Designing a minibinder against a clostridial YolD-like protein

The target was a YolD-like family protein from Clostridia.

Target sequence, possibly a single domain of the protein: MSIQNRAKIFAPCATLKGYEKAIEAKQRIVVDKIELSEETKEFLDMQLNKINNLLLQKKHPIITVVYFQGDNKNIDEKGEYIQFTGMVAKLNVVSRIIQIVEKRIFFDDIYAITGEEIEL

Starting binder sequence: QDEEEDLESFYDSFKYYYEKSKDPEKKRILAYNFIALLFSKFEDDEVSAEDILKFLQEFKKEVSKADFDDEVFDAFEKFMDKLEEKLEQ

Co-folded model of the target and the binder:
């Protein structure tokens, strides 16, 4: 299968197309990773537990996540924040990864989660 | 085979949200997300080409062509054609 054909076929996928409209209007900004308060971390943990419970019931909620994506440079604290909306495909509490559609996100990189089915 | 069961439940959730939505942009995003997931599982060899094609065929019956850009819909159909060719051997 051609990599060029794959890239062209799925480059306008809804996850990129919806969010690229907002991001492509601006240059990407490299920033430091924001350190979360303990209260925010506890709130995120409760949201992730609720998502896990829904997945155990074979229900895949739509959520919006804001997460930090690190730069490949030697500075580990530099990167950018990305907002992504999609259905949760799976969640692994041991590896601490949530997969939203095809994107795999470490819990420790999550800044915020919203979604109607995970309101506390 | 846990991957196929997870994909089946994911598809059931997709159908629920797709049919429930009244927003054409949200319908299009949902449809593109499902295609992106299937393509990722195909590229990673997590699901067989036969099962990928099965889900794409069901997906095609579920969605409206009007939810797609013409170029994306044509690419989706070409992906299905390539899967069919692979399975014919």

All structures and effects on binding described here came from computational prediction, not from laboratory measurement.

The first trial combined A31I and E43L in the binder's second helix. Ala31 had no stable contact with the target, while Glu43 lay against target Arg6. Compared with the starting design, the pair was predicted to reduce affinity. Ile31 found no partner, Leu43 settled on target Phe10, and the binder shifted, bringing its Tyr32 against target Tyr19 and Glu20. Removing an acid from beside an arginine may have been costly, but the two substitutions could not be judged separately. The starting design remained the incumbent, the best design so far.

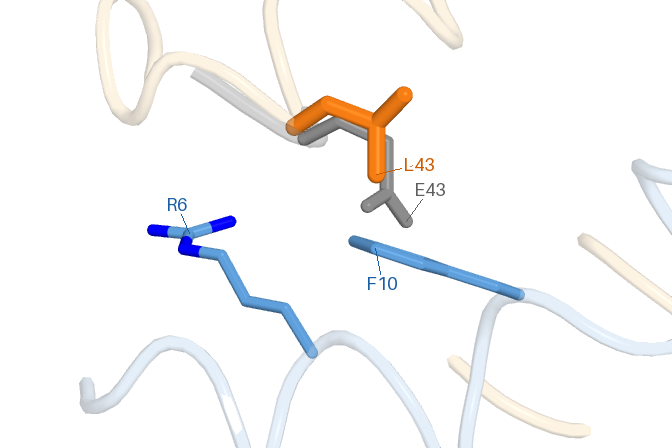
E43L near target Arg6 and Phe10, with the old binder superposed on the new pose, the old side chain in gray, the new one in orange and target residues in blue. Dashes in these pictures mark polar contacts in a single prediction; only those that persist from model to model count as bonds in the text.

The second trial made I29M, also in the second helix, where Ile29 had no lasting contact. The variant was predicted to bind more avidly than the incumbent. Met29 reached Thr85 on a target strand, and neighboring binder Leu30 gained a contact with target Ile62. Methionine is longer and more flexible than the branched isoleucine, which probably let it extend the nonpolar interface. I29M was carried forward in the new incumbent.

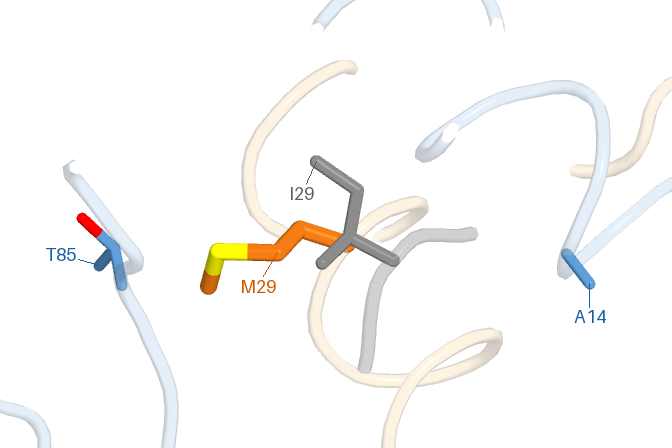
I29M with target Ala14 and Thr85.

The third trial introduced F39W in the second helix, where Phe39 rested on target Arg6 and Phe10. Here, predicted binding stayed about where it was. The pose moved, and Trp39 only grazed target Pro12. Since the old contacts vanished at little cost, they were probably not central to the interface. The substitution was not kept.

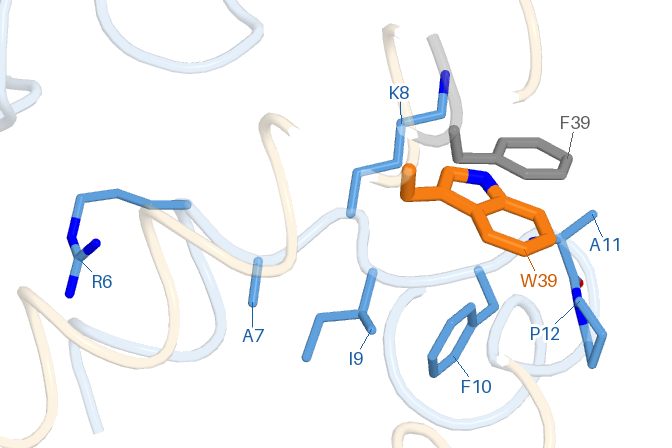
F39W beside the target segment from Arg6 to Pro12.

The fourth trial paired F42T with E46F. Binder Phe42, late in the second helix, leaned on target Arg6, and Glu46, in the following loop, formed a salt bridge with target Arg104. Relative to the incumbent, the pair was predicted to reduce affinity sharply. In a shifted pose, Thr42 merely brushed target Ile9 and Phe46 had no stable partner. Losing either the aromatic packing or the charge pair could have been responsible, and both substitutions were discarded.

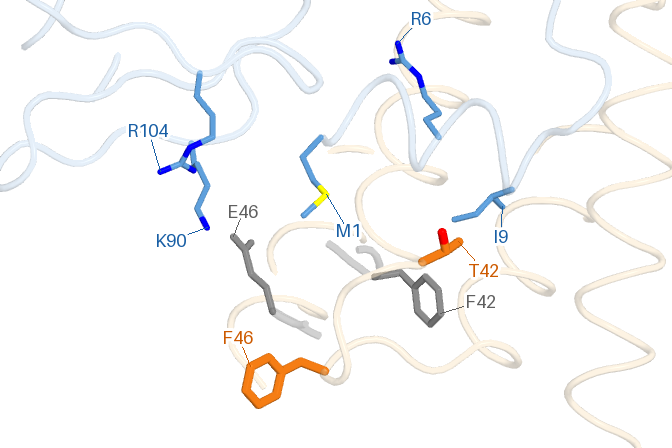
F42T and E46F with target Met1, Arg6, Ile9, Lys90 and Arg104.

The fifth trial made F79R in the binder's fourth helix, where Phe79 touched target Phe10. The variant was expected to bind about as well as the incumbent. Arg79 made no persistent contact, and as the binder moved, its Phe39 also left target Arg6 and Phe10. This again suggested that packing on that target helix contributed little. The incumbent stood.

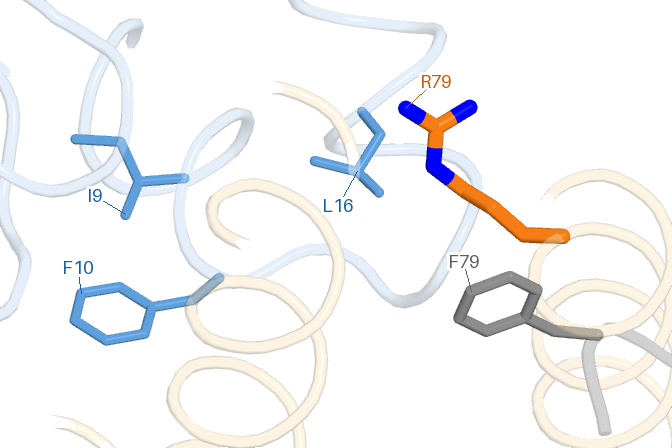
F79R with target Ile9, Phe10 and Leu16.

The sixth trial combined F14Q and D44E. Phe14, in the binder's first helix, sat on Met87 of a target strand, and Asp44, in the second, paired with target Arg104. With these substitutions, predicted binding became much worse. Gln14 still touched Met87 and Glu44 kept the salt bridge, but the pose changed. A polar amide is a poorer partner for methionine than an aromatic ring, so F14Q was the likelier cause, although the trial did not isolate it. Neither was retained.

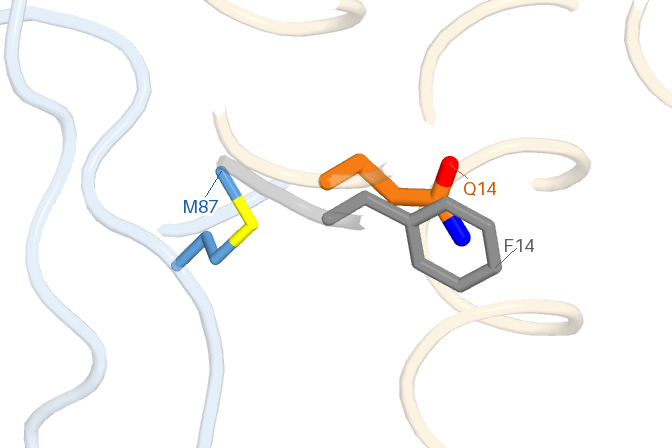
F14Q with target Met87.

The seventh trial tested F10A in the first helix. Binder Phe10 contacted target His60, Met87, Val88 and Ala89, and also made a backbone hydrogen bond with His60. The substitution was predicted to lower affinity far below the incumbent's. Ala10 retained only packing on His60, and in the altered pose binder Phe14, Tyr17 and Leu30 all lost Met87. The ring apparently acted as an anchor that held its neighbors in register, a job too large for a methyl group. Phe10 stayed.

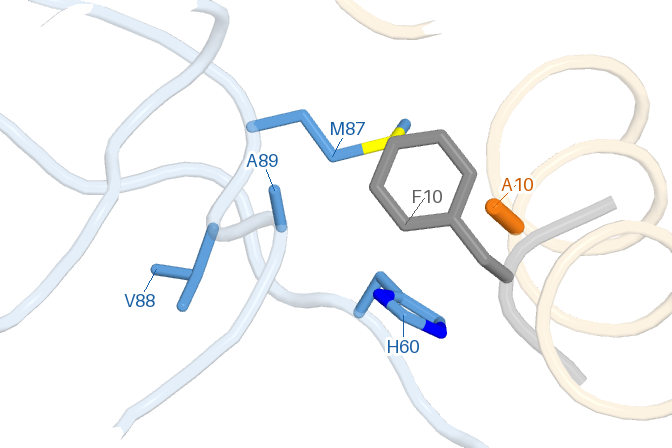
F10A with target His60, Met87, Val88 and Ala89.

The eighth trial reversed a charge with E3R, near the start of the first helix, where Glu3 formed a salt bridge with target Lys90. The variant was predicted to bind less avidly than the incumbent. Arg3 had no stable contact, and the binder slid into a pose in which its Asp6 paired with target Lys58. That new bridge evidently did not compensate for putting a positive charge where Lys90 had found a negative one. The substitution was dropped.

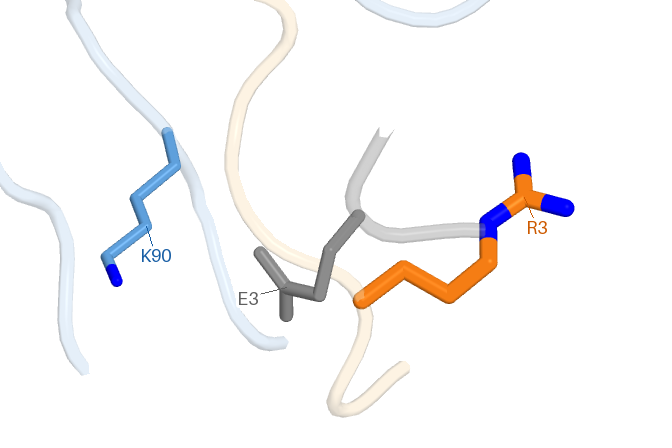
E3R with target Lys90.

The ninth trial combined F10L and E43D. Binder Phe10 spanned target His60 and the stretch from Met87 to Ala89, while Glu43 lay on target Arg6. For this pair, modelled binding got worse. Leu10 touched only His60, Asp43 had no steady partner, and the pose shifted, again pulling binder Phe14, Tyr17 and Leu30 off Met87. The resemblance to F10A suggested that even a sizable aliphatic side chain could not replace the ring, though E43D may have contributed. Both were set aside.

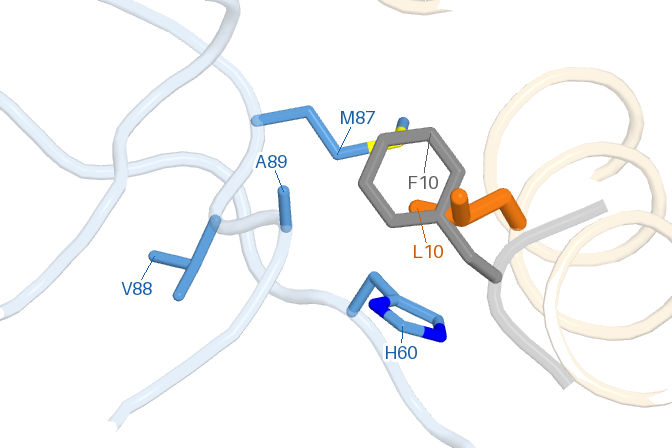
F10L with target His60, Met87, Val88 and Ala89.

The tenth trial made D6N in the first helix, where Asp6 only skimmed target Lys58 and His60. Compared with the incumbent, it was predicted to preserve affinity. Asn6 formed a hydrogen bond to the backbone of target Ala89, while a shift in pose cost some packing from the second helix. The negative charge here seemed dispensable, but the incumbent was unchanged.

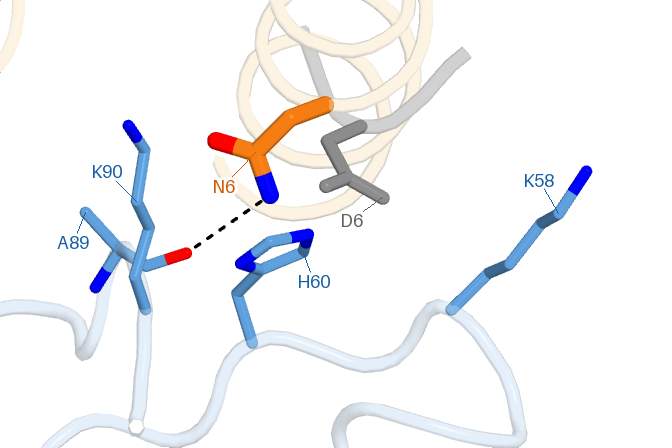
D6N with target Lys58, His60, Ala89 and Lys90.

The eleventh trial introduced L37F in the second helix, where Leu37 rested on Val101 in a target loop. The variant was expected to bind about as avidly as the incumbent. Phe37 kept Val101 and added target Ala89, but binder Phe10 lost target Val88, and binder Phe39 and Phe79 also gave up contacts. The larger ring seemed to redistribute packing without adding to it, and it was not adopted.

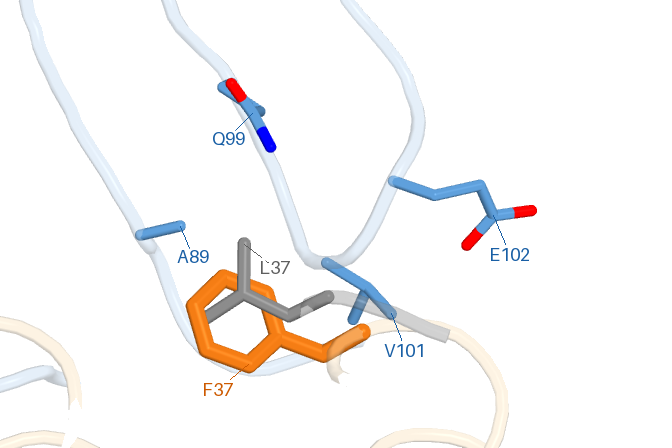
L37F with target Ala89, Gln99, Val101 and Glu102.

The twelfth trial combined D6L and Y17K in the first helix. Asp6 lay at the fringe of target Lys58 and His60, while Tyr17 covered target Ile62 and Met87 and hydrogen-bonded to Glu117. With this pair, predicted binding got better. Leu6 packed against target Lys90, and Lys17 kept Ile62 and Met87 while forming a salt bridge with Glu117. The binder's second helix also engaged further, with Met29 reaching Ile62, Leu37 reaching Ala89 and Asn33 bonding to the Met87 backbone.

Lysine has a hydrocarbon stem and a charged tip, which probably explained both halves of the result: the target's Lys90 offered leucine a nonpolar surface, and the binder's Lys17 could cover hydrophobic residues while reaching an acid. Neither substitution was tested alone, so the credit could not be divided. Both joined I29M in the new incumbent.

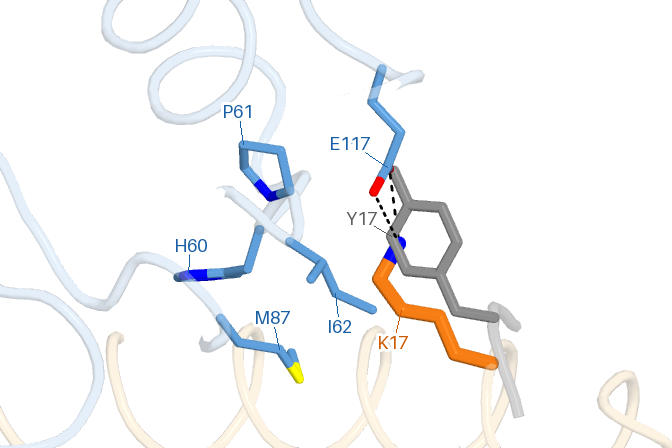
Y17K with target His60, Pro61, Ile62, Met87 and Glu117.

The thirteenth trial paired F14Q with A36F. Binder Phe14 lay on target Met87, and Ala36, in the second helix, was only lightly in touch with target Val101 and Glu102. The pair was predicted to weaken affinity greatly relative to the incumbent. No reliable binding arrangement emerged, so there were no new contacts to interpret. F14Q had now appeared in two large losses, strengthening the suspicion that Phe14 mattered, although a bulky ring at position 36 might also have interfered. Neither was kept.

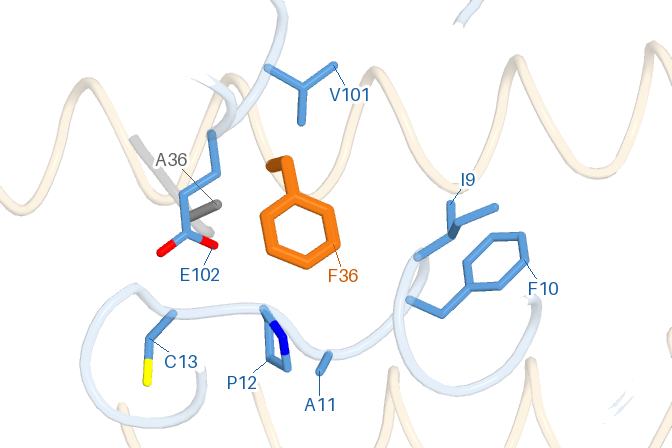
A36F with target Ile9 through Cys13, Val101 and Glu102.

The fourteenth trial combined S13D and A36L. Ser13, in the first helix, touched target His60 and hydrogen-bonded to its backbone, while Ala36 grazed target Val101 and Glu102. The variant was predicted to bind about as well as the incumbent. Asp13 preserved both interactions with His60 but brought a negative charge close to target Glu117. Leu36 lay against target Leu16, Lys17 and Glu20. Added packing and repulsion might have canceled, or each might simply have mattered little. The incumbent stayed.

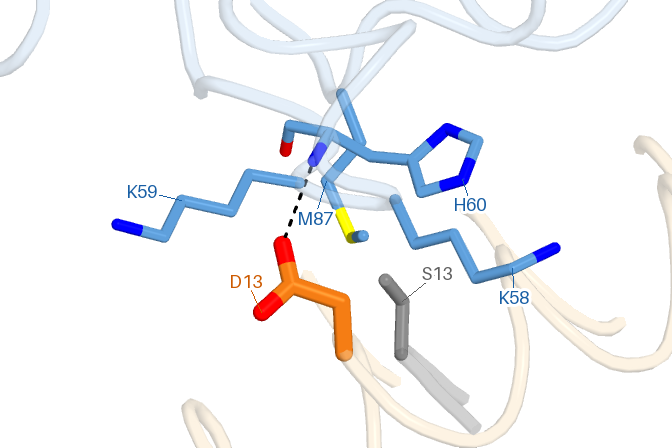
S13D with target Lys58, Lys59, His60 and Met87.

The fifteenth trial made F39L and A75S. Binder Phe39 touched target Phe10, and Ala75, in the fourth helix, had no regular partner. In this case, computed binding remained roughly where it was. Leu39 moved to target Cys13, Ser75 met target Pro12, and binder Glu46 lost its salt bridge with target Arg104. Position 39 again looked tolerant, and the Glu46 bridge appeared not to be essential in this setting. The pair was not carried forward.

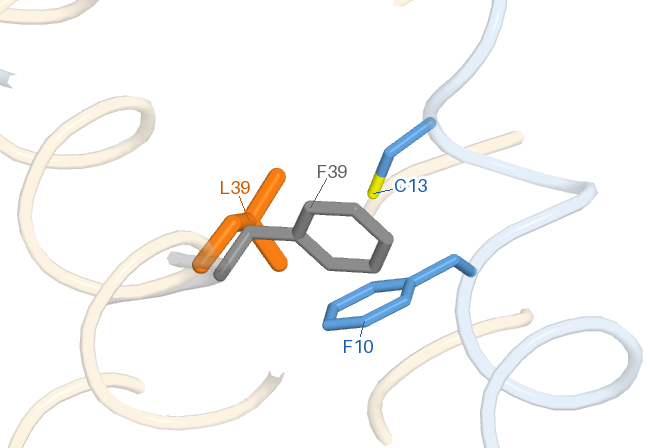
F39L with target Phe10 and Cys13, the old binder superposed on the new pose.

The sixteenth trial tested L30M in the second helix, where Leu30 sat against target Ile62 and Met87. Compared with the incumbent, it was predicted to reduce affinity severely. Met30 held Ile62 but lost Met87, the pose shifted, and binder Leu37 came away from target Ala89. Leucine's branched shape probably fitted this spot in a way that a linear chain could not, so even a chemically conservative exchange was disruptive. Leu30 was retained.

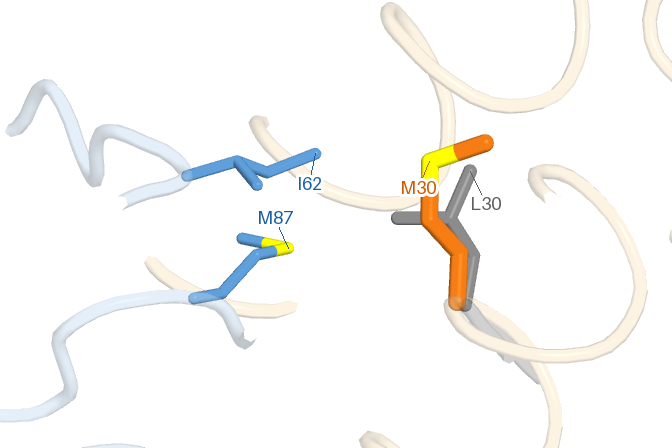
L30M with target Ile62 and Met87.

The seventeenth trial made A36L alone, replacing the alanine that skimmed target Val101 and Glu102. The variant was expected to bind about as well as the incumbent. Leu36 rested on target Glu20, while binder Phe39 lost target Phe10, an apparently even trade. Since A36L was neutral by itself, S13D had probably been close to neutral as well. The substitution was not adopted.

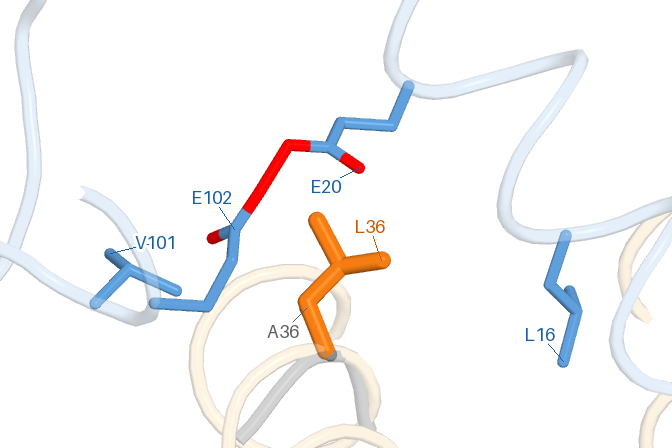
A36L with target Leu16, Glu20, Val101 and Glu102, the old binder superposed on the new pose.

The eighteenth trial introduced Y11F in the first helix, where Tyr11 had no stable contact with the target. Predicted binding stayed about the same. Phe11 made no stable contact either, although binder Ala75 picked up target Leu16. Removing a hydroxyl away from the interface presumably changed little, and the incumbent stood.

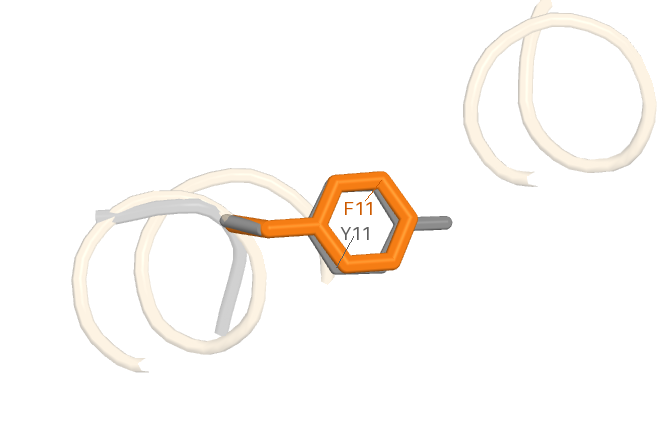
Y11F, with no target residue near enough to be drawn.

The best design overall was the one from the twelfth trial, carrying D6L, Y17K and I29M. It had a confidently modelled interface and was predicted to bind far better than the starting design.

Final binder sequence: QDEEELLESFYDSFKYKYEKSKDPEKKRMLAYNFIALLFSKFEDDEVSAEDILKFLQEFKKEVSKADFDDEVFDAFEKFMDKLEEKLEQ

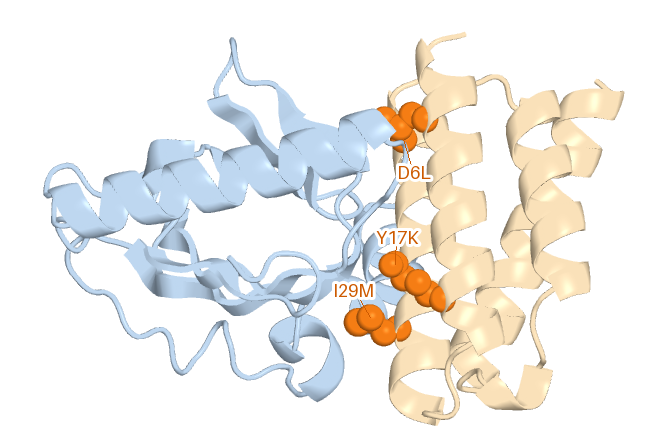
The final complex, with the target in pale blue, the binder in pale orange and the side chains that differ from the start as orange spheres.

Taken together, the predictions favored a binder whose first two helices covered the target's strand surface around Met87 and Ile62, along with the adjoining His60 loop. The clearest requirements were the aromatic ring of binder Phe10 and the branched side chain of Leu30, with Phe14 probably important too. Methionine at position 29 extended this patch to target Thr85. Around it, the predictions favored an acid at position 3 facing target Lys90 and, as a pair, leucine at 6 against that same lysine and lysine at 17 reaching target Glu117. Binder Ser13 and Asn33 supplied hydrogen bonds to the target backbone, and position 37 accepted leucine or phenylalanine against target Ala89 and Val101.

The predictions argued against shrinking binder Phe10, exchanging Leu30 for methionine or placing a positive charge at position 3. On the weaker evidence of paired substitutions, they also discouraged a polar residue at 14 and changes to Phe42 or Glu43. Binder positions 11, 39 and 79 tolerated the replacements tried, and leucine at 36 added contacts without predicted benefit. What the predictions rewarded was keeping the close fit around target Met87 and building outward from it.